# Mutating a nanobody against bacterial CyaY

A binding site spread over a β-sheet poses a problem of mixed chemistry. On the bacterial iron-sulfur cluster assembly protein CyaY, valines and a tryptophan share the strands with arginines and small polar residues, while aspartates sit in a nearby loop and helix. A nanobody has to cover the nonpolar surface without stranding the polar groups beside it. Every structure and outcome here is a prediction, with no measured affinity behind it.

Target sequence: MDQHEFMQLADQCLARAAAWLEQLDPDEVDYLTGDGVLTMEFGDGSRFVLSRQSATSQIWLAASAAGLHYTYDAASRQWLDDKHGDQLFSRLNKLVADKLGHPVAQ

Starting nanobody: EVQLQESGGGLVQAGGSLRLSCAASGSISGINNMGWYRQAPGKQREVVAVIFSVGITAYVDSVKGRFTISRDNAKNTVYLQMNSLKPEDTAVYYCNVEFSDRDRPGEWGKGTLVTVSS

Folding the sequences together gives this model.
Amino acid sequence: MDQHEFMQLADQCLARAAAWLEQLDPDEVDYLTGDGVLTMEFGDGSRFVLSRQSATSQIWLAASAAGLHYTYDAASRQWLDDKHGDQLFSRLNKLVADKLGHPVAQ
Amino acid sequence: EVQLQESGGGLVQAGGSLRLSCAASGSISGINNMGWYRQAPGKQREVVAVIFSVGITAYVDSVKGRFTISRDNAKNTVYLQMNSLKPEDTAVYYCNVEFSDRDRPGEWGKGTLVTVSS
């Protein structure tokens, strides 16, 4: 994957995550977007970070000391975990729901 | 331009410790994260640990509890404390920097060799 294509897909991924977080209750999870970074902040002061990593053409999710990294799969058009093939947005939804203690919208 | 200078690699016995350093100099504004990656012979380069500008750290599972990444903002230097080293940790370790500006590509250091003998 060339660098231009990666950056375009990664920006779309971060925008999709932001759009999803906007649907949630801001009193439970707030978020801040920066250039190439999305930071989620929870009521207990803890944070998750979703960031592009051009060095490896990956999206990195830092959640509760877990480092999860995802590579874009052109065939499925999804960001997949390099170990288990789990989809980024499925994992992110579960991590946020676990942090909040209840299910959240998809 | 940013220059990355790694140091601290070497030969160590299994169970031992090493501390890697990576000093960033030059055009260092706008760093989003810095991190350590490694490449063993015949394998692809893999992420080891990353520290974000907001202070959050993340690790690959195989090094959790053994490796600690930290940063000295005054020196623009990141460290990787590697404890309880295993032969499987043998690799060239590369420092990397990512910038917030999407039009600015990240940079790599030249690497430092870590060899863990049994």

Numbering is sequential along each chain, with no antibody scheme applied. Residues labelled "target" belong to CyaY, and all others to the nanobody. Each round mutates the current lead, the best design so far, and is compared with it.

## Round 1: V54E

V54E puts a negative charge in CDR2. The starting design has no reliable pose, so the valine has no known partners. By the model, the variant is less likely to bind, and it is dropped. Its pose is uncertain too, leaving no contacts to explain the result.

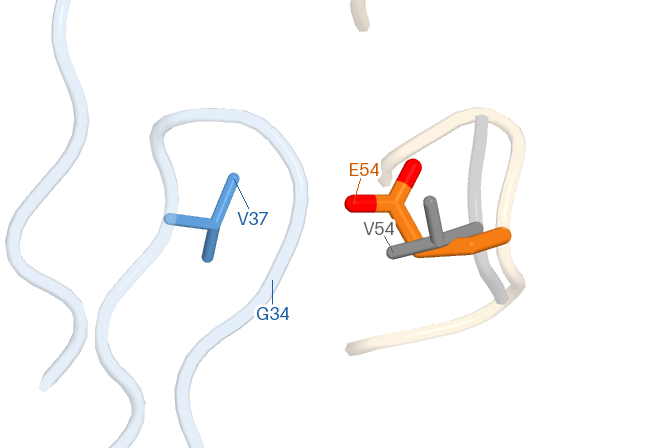
V54E near target G34 and V37, with the old side chain gray, the new one orange and target residues blue. Here and below, any dashes link polar atoms that lie close in one sampled model; only those that persist from model to model count as bonds in the text.

## Round 2: N96R, S100R

N96R and S100R replace two polar CDR3 residues, neither with established contacts, by arginines. The model finds this pair less likely to bind, so the starting design stays. No dependable pose emerges, and the effects of the two charges cannot be separated.

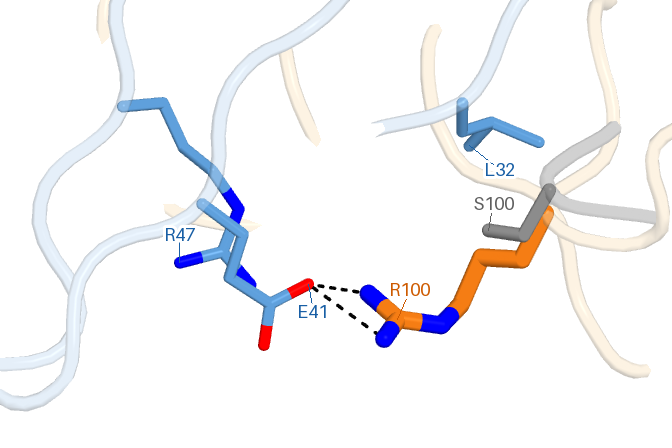
S100R with target L32, E41 and R47.

## Round 3: N33F, V54I

N33F adds an aromatic ring to CDR1, and V54I lengthens a CDR2 side chain, both at positions without known partners. This design is predicted to be more likely to bind and becomes the current lead. A pose now takes shape: F33 lies against target Q53, and the backbone of I54 hydrogen-bonds to target R47. The added nonpolar surface may help seat the loops, though neither mutation can be credited alone.

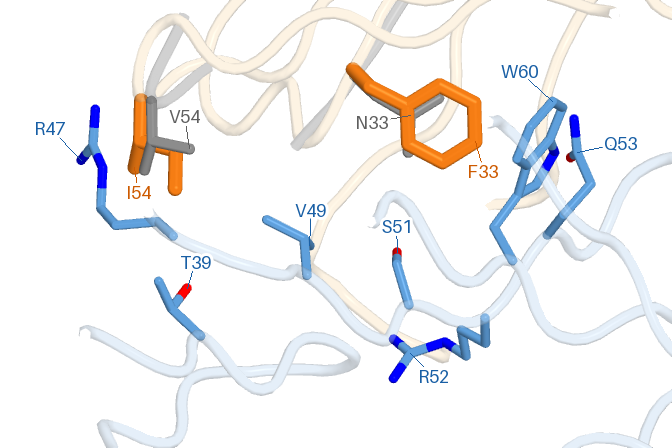
N33F and V54I with target T39, R47, V49, S51, R52, Q53 and W60.

## Round 4: F33D

F33D swaps the ring resting on target Q53 for a short acid. Binding becomes less likely in the model, and F33 is retained. The pose is uncertain again. A flat ring can probably cover the glutamine in a way that a small, strongly hydrated carboxylate cannot.

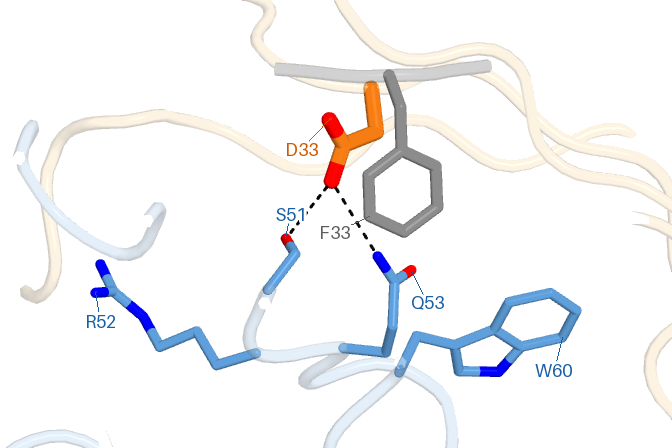
F33D with target S51, R52, Q53 and W60.

## Round 5: I56D, P105N

I56D alters a CDR2 residue packed against target R47 and V49, while P105N replaces a CDR3 proline that grazes target S54. The variant is far less likely to bind, by the model, and is discarded. It has no reliable pose. Although aspartate could in principle pair with the arginine, it may be a poor cover for the valine; losing the proline could also loosen CDR3.

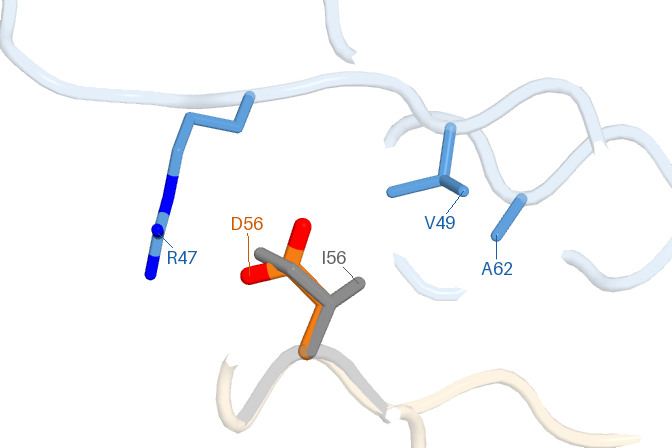
I56D, overlaid on the earlier design's pose, with target R47, V49 and A62.

## Round 6: T57W

T57W greatly enlarges a CDR2 residue that only brushes target A65. The predicted likelihood of binding is about the same, so the current lead stands. Tryptophan makes the same marginal contact, which suggests that this side chain points mostly away from CyaY.

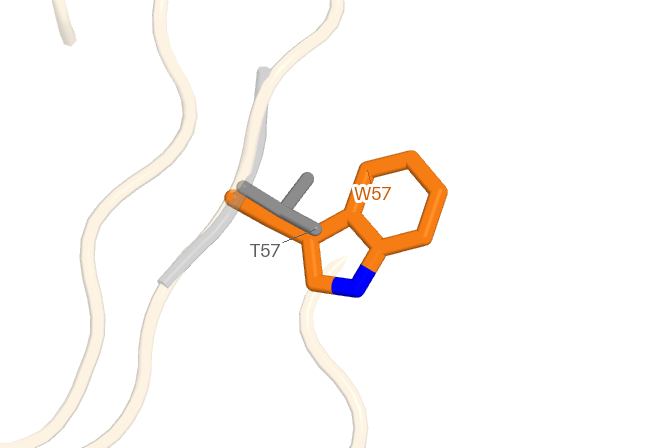
T57W, with no target residue close enough to be drawn.

## Round 7: V50I, R102Y

V50I enlarges a CDR2 residue lying on target W60. R102Y replaces a CDR3 arginine that rests against target M7 and forms a salt bridge with target D11. Together they make binding less likely, according to the model, and neither is kept. The pose is no longer dependable. Crowding at the tryptophan and loss of the charge pair are both plausible causes.

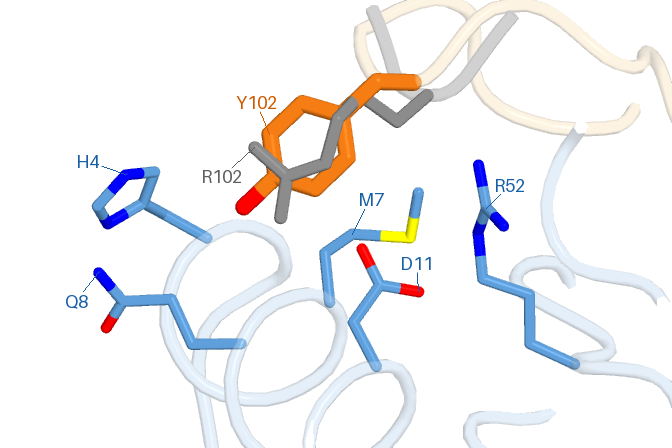
R102Y with target H4, M7, Q8, D11 and R52.

## Round 8: G106P

G106P replaces a flexible CDR3 glycine whose backbone hydrogen-bonds to target S54. The model rates the result more likely to bind, making it the current lead. P106 packs against target A55 in place of that bond. Elsewhere, A58 meets target W60, N96 loses its hydrogen bond to target Q53, and R102 gains a salt bridge to target D35 while nearing the like-charged target R52. Proline probably stiffens the loop in a useful shape while supplying a small nonpolar contact.

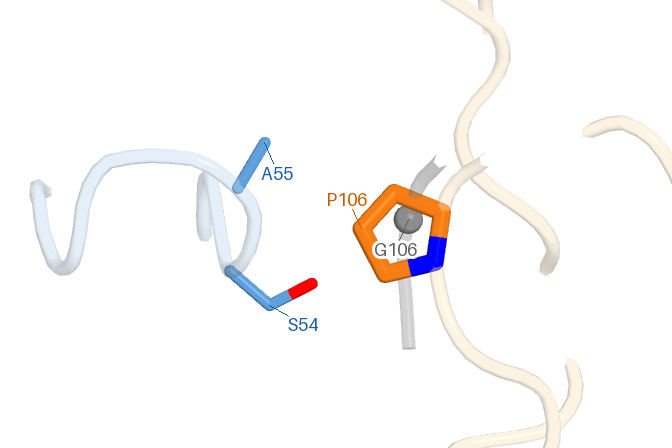
G106P with target S54 and A55.

## Round 9: F52Y

F52Y adds a hydroxyl to the CDR2 ring that sits on target V49, S51 and W60. Predicted binding becomes more likely, and the tyrosine is carried forward. Y52 gives up the tryptophan contact but still covers target V49 and S51, and now hydrogen-bonds to that serine. N32 also gains a hydrogen bond to the backbone of target D35. Tyrosine seems to suit this mixed patch, offering a ring for the valine and a polar partner for the serine.

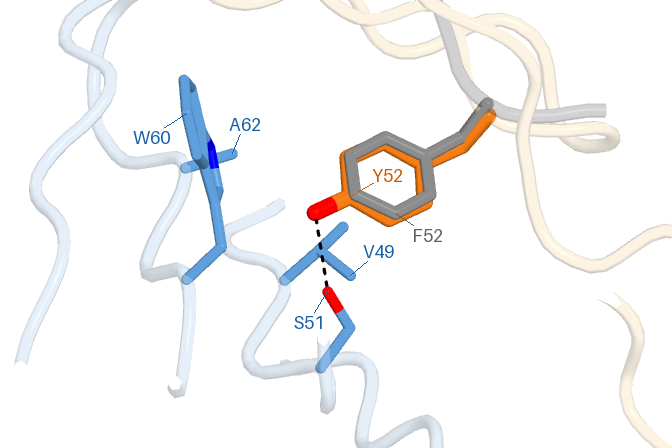
F52Y with target V49, S51, W60 and A62.

## Round 10: I54P

I54P puts proline in CDR2, where isoleucine now only skims target T39, R47 and V49. The model makes this variant far less likely to bind, and I54 stays. P54 has no persistent target contact, although E98 gains a hydrogen bond to the backbone of target A55. Such light contacts hardly explain so large a loss; proline may instead distort the turn that positions Y52 and I56.

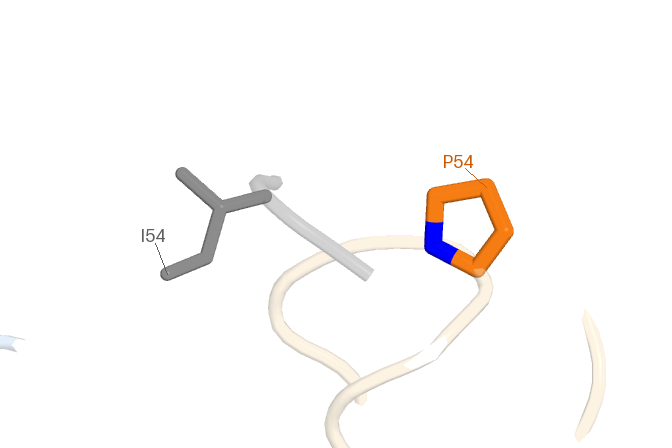
I54P, with no target residue close enough to be drawn.

## Round 11: F33N, Y52L

F33N restores the original asparagine where the ring meets target Q53. Y52L replaces the tyrosine that covers target V49 and S51 and hydrogen-bonds to the serine. With both mutations, modelled binding is far less likely, and the pair is rejected. No reliable pose remains. This fits a need for flat rings over the strands, without showing which loss matters more.

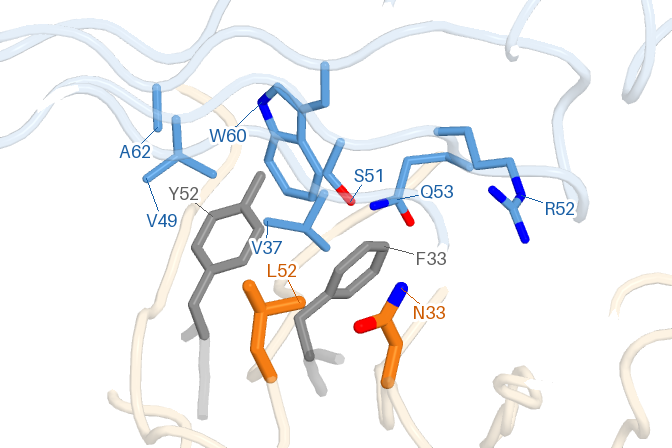
Y52L and F33N with target V37, V49, S51, R52, Q53, W60 and A62.

## Round 12: E98D, D101S

E98D shortens a CDR3 glutamate that forms a salt bridge with target R52, packs against target Q53 and S54, and hydrogen-bonds to the side chain and backbone of that serine. D101S neutralizes a residue in faint contact with target D35 and R52. The prediction is a design far less likely to bind, so the current lead holds.

D98 keeps only the bond to the serine's backbone, while S101 remains marginal. P106 picks up target S54, and N32 loses its bond to target D35. The shorter reach of aspartate is the likelier cause, though it is not tested alone.

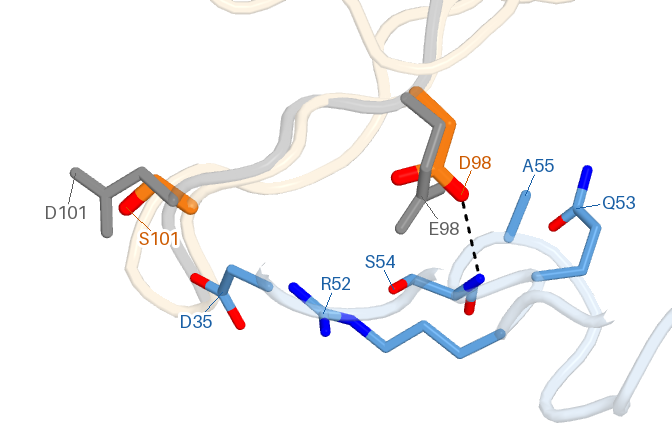
E98D and D101S with target D35, R52, Q53, S54 and A55.

## Round 13: N32T

N32T changes a CDR1 residue that touches target V37 and hydrogen-bonds to the backbone of target D35. The model sees about the same chance of binding, and N32 stays. Threonine keeps the valine contact but loses the hydrogen bond, while Y52 regains target W60. The bond appears dispensable, or the added packing offsets it.

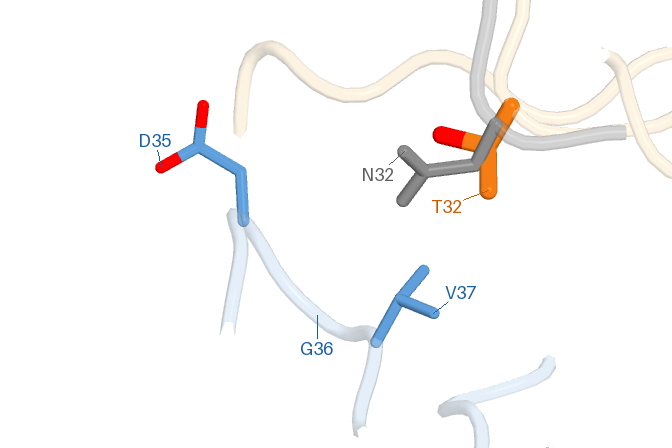
N32T with target D35, G36 and V37.

## Round 14: I54G, R102P

I54G removes the side chain that skims target T39, R47 and V49. R102P replaces the arginine that lies on target M7 and pairs with target D11, close to target R52. This combination is less likely to bind, by the model, and is set aside. G54 only grazes target R47, P102 rests on target D35, and E98 gains a bond to the backbone of target A55. Losing the link to the helix may outweigh relief from charge repulsion, but the glycine could also contribute.

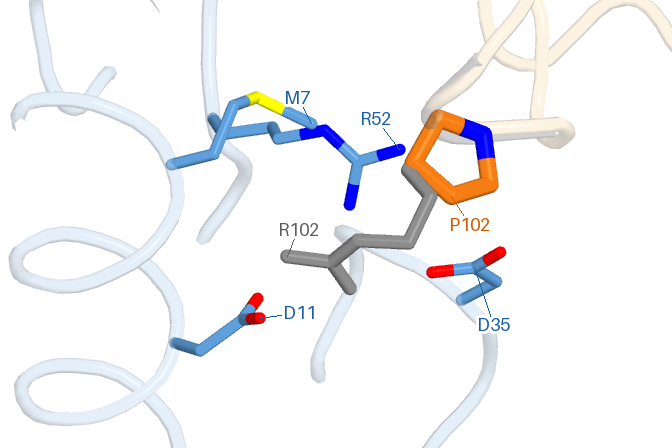
R102P with target M7, D11, D35 and R52.

## Round 15: Y59W

Y59W enlarges a CDR2 residue whose backbone hydrogen-bonds to the backbones of target A65 and G67. Binding is predicted to be far less likely, and the tyrosine is kept. W59 still bonds to both backbones, though its link to target A65 is no longer backbone to backbone, and it adds packing on that alanine. The contacts do not account for the size of the loss; the larger ring may disturb the alignment of the strand.

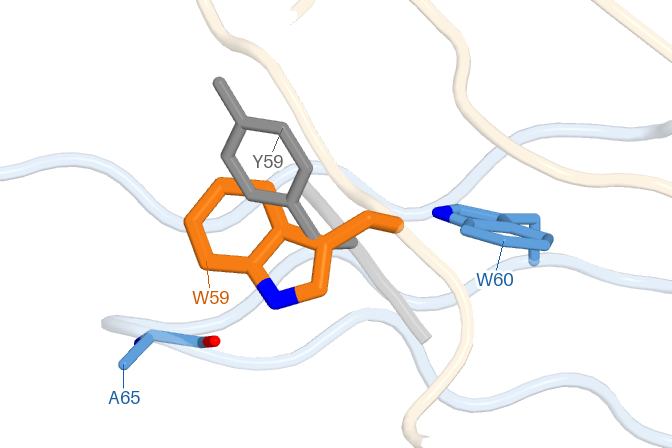
Y59W with target W60 and A65.

## Round 16: Y52Q

Y52Q exchanges the ring on target V49 and S51, with its hydrogen bond to the serine, for a flexible amide. The model judges the variant far less likely to bind, so Y52 remains. The pose becomes unreliable. Glutamine can form hydrogen bonds and phenylalanine cannot, yet only phenylalanine supports a pose, so the ring seems essential and the hydroxyl a refinement.

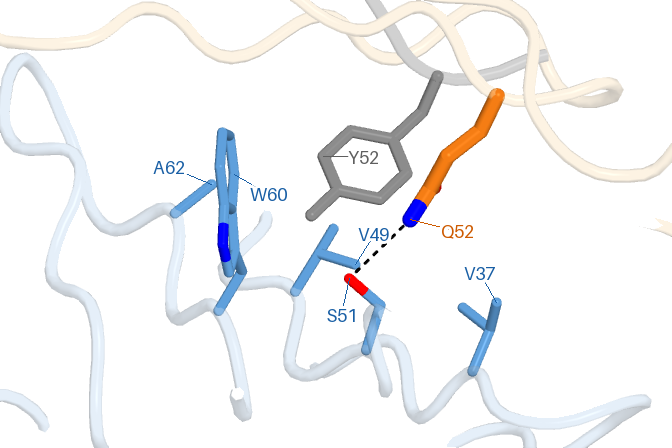
Y52Q with target V37, V49, S51, W60 and A62.

## Round 17: Y59R, R102Y

Y59R changes the residue paired through its backbone with target A65 and G67. R102Y again replaces the arginine that touches target M7, pairs with target D11 and lies near target R52. Their joint effect is a lower predicted chance of binding, and neither is adopted.

R59 preserves the backbone pairing and adds packing and hydrogen bonding at target A65. Y102 keeps target M7 and bonds through its backbone to target D35, but the salt bridge is gone. Y52 and V60 gain target W60, E98 bonds to the backbone of target A55, and S100 loses its backbone bond to target R52. The missing charge pair may outweigh these gains, although Y59R could share the cost.

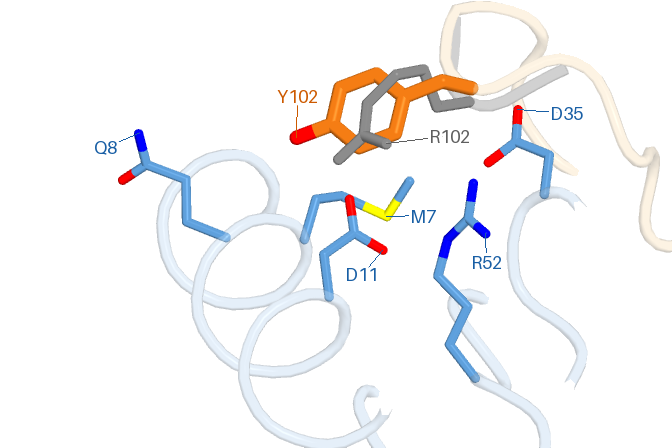
R102Y with target M7, Q8, D11, D35 and R52.

## Round 18: I56V, T57I

I56V trims the residue on target R47 and V49, and T57I makes its neighbor, which brushes target A65, nonpolar. By the model, the pair is more likely to bind and becomes the current lead. Both positions keep the same partners, so the contacts do not explain the gain. A closer fit for valine or a steadier CDR2 strand is possible, and neither mutation is tested alone.

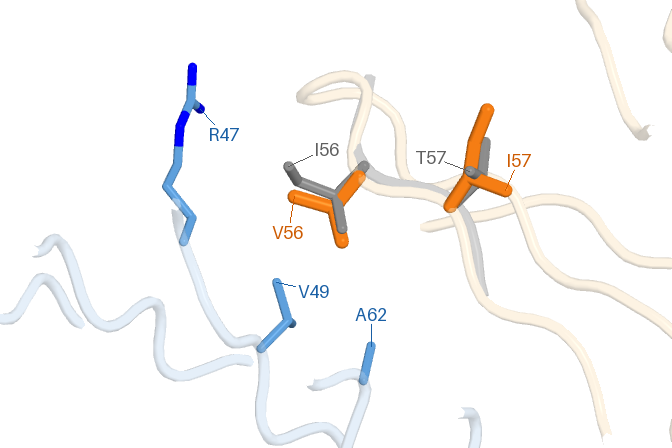
I56V and T57I with target R47, V49 and A62.

## Round 19: S29F

S29F places a ring at a CDR1 position with no lasting target contact. The modelled chance of binding is essentially unchanged, and serine is retained. F29 finds no steady partner either, probably because it lies outside the interface.

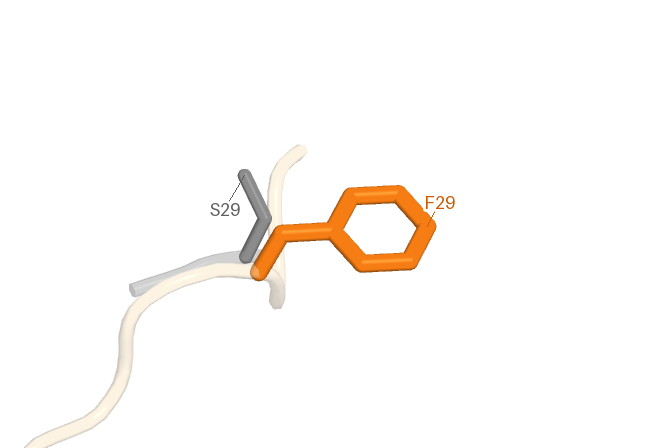
S29F, with no target residue close enough to be drawn.

## The best design and what CyaY asks of a binder

The round 18 design is the best overall, carrying N33F, F52Y, V54I, I56V, T57I and G106P. By the model, it is far more likely to bind than the starting nanobody, although its interface is predicted with only moderate confidence.

Final nanobody: EVQLQESGGGLVQAGGSLRLSCAASGSISGINFMGWYRQAPGKQREVVAVIYSIGVIAYVDSVKGRFTISRDNAKNTVYLQMNSLKPEDTAVYYCNVEFSDRDRPPEWGKGTLVTVSS

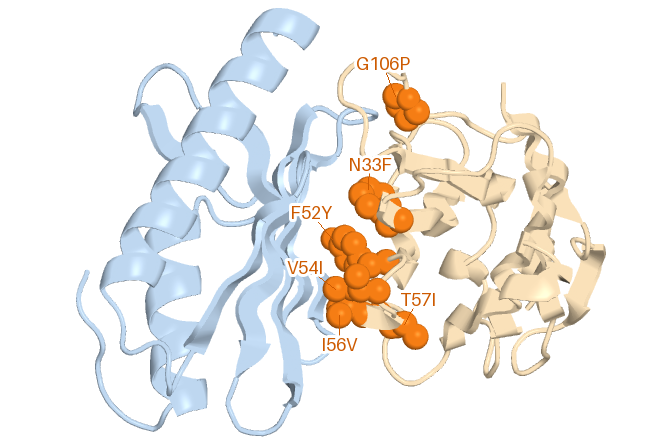
The whole final complex, with CyaY pale blue, the nanobody pale orange and side chains that differ from the start as orange spheres.

On the target's strands, the predictions favor aromatic rings: phenylalanine at 33 against target Q53, and tyrosine at 52 over target V49 and S51. Compact nonpolar residues fill in around them, with V47 and V50 on target W60, I54 on target T39, V56 on target R47 and V49, and A58 on target A62. Position 59 pairs its backbone with target A65 and G67, and tyrosine is the preferred residue among those tried there.

In CDR3, the predictions favor proline at 106, which joins framework W108 on target A55. They also point to a glutamate at 98, long enough to engage target Q53 and S54, and an arginine at 102 to reach target M7 and D11, although those two positions are only ever mutated alongside others.

The model argues against small polar residues at 33, nonaromatic residues at 52, proline or glutamate at 54, tryptophan at 59 and, less certainly, aspartate at 56. Added bulk at the peripheral positions 29 and 57 brings no predicted benefit by itself.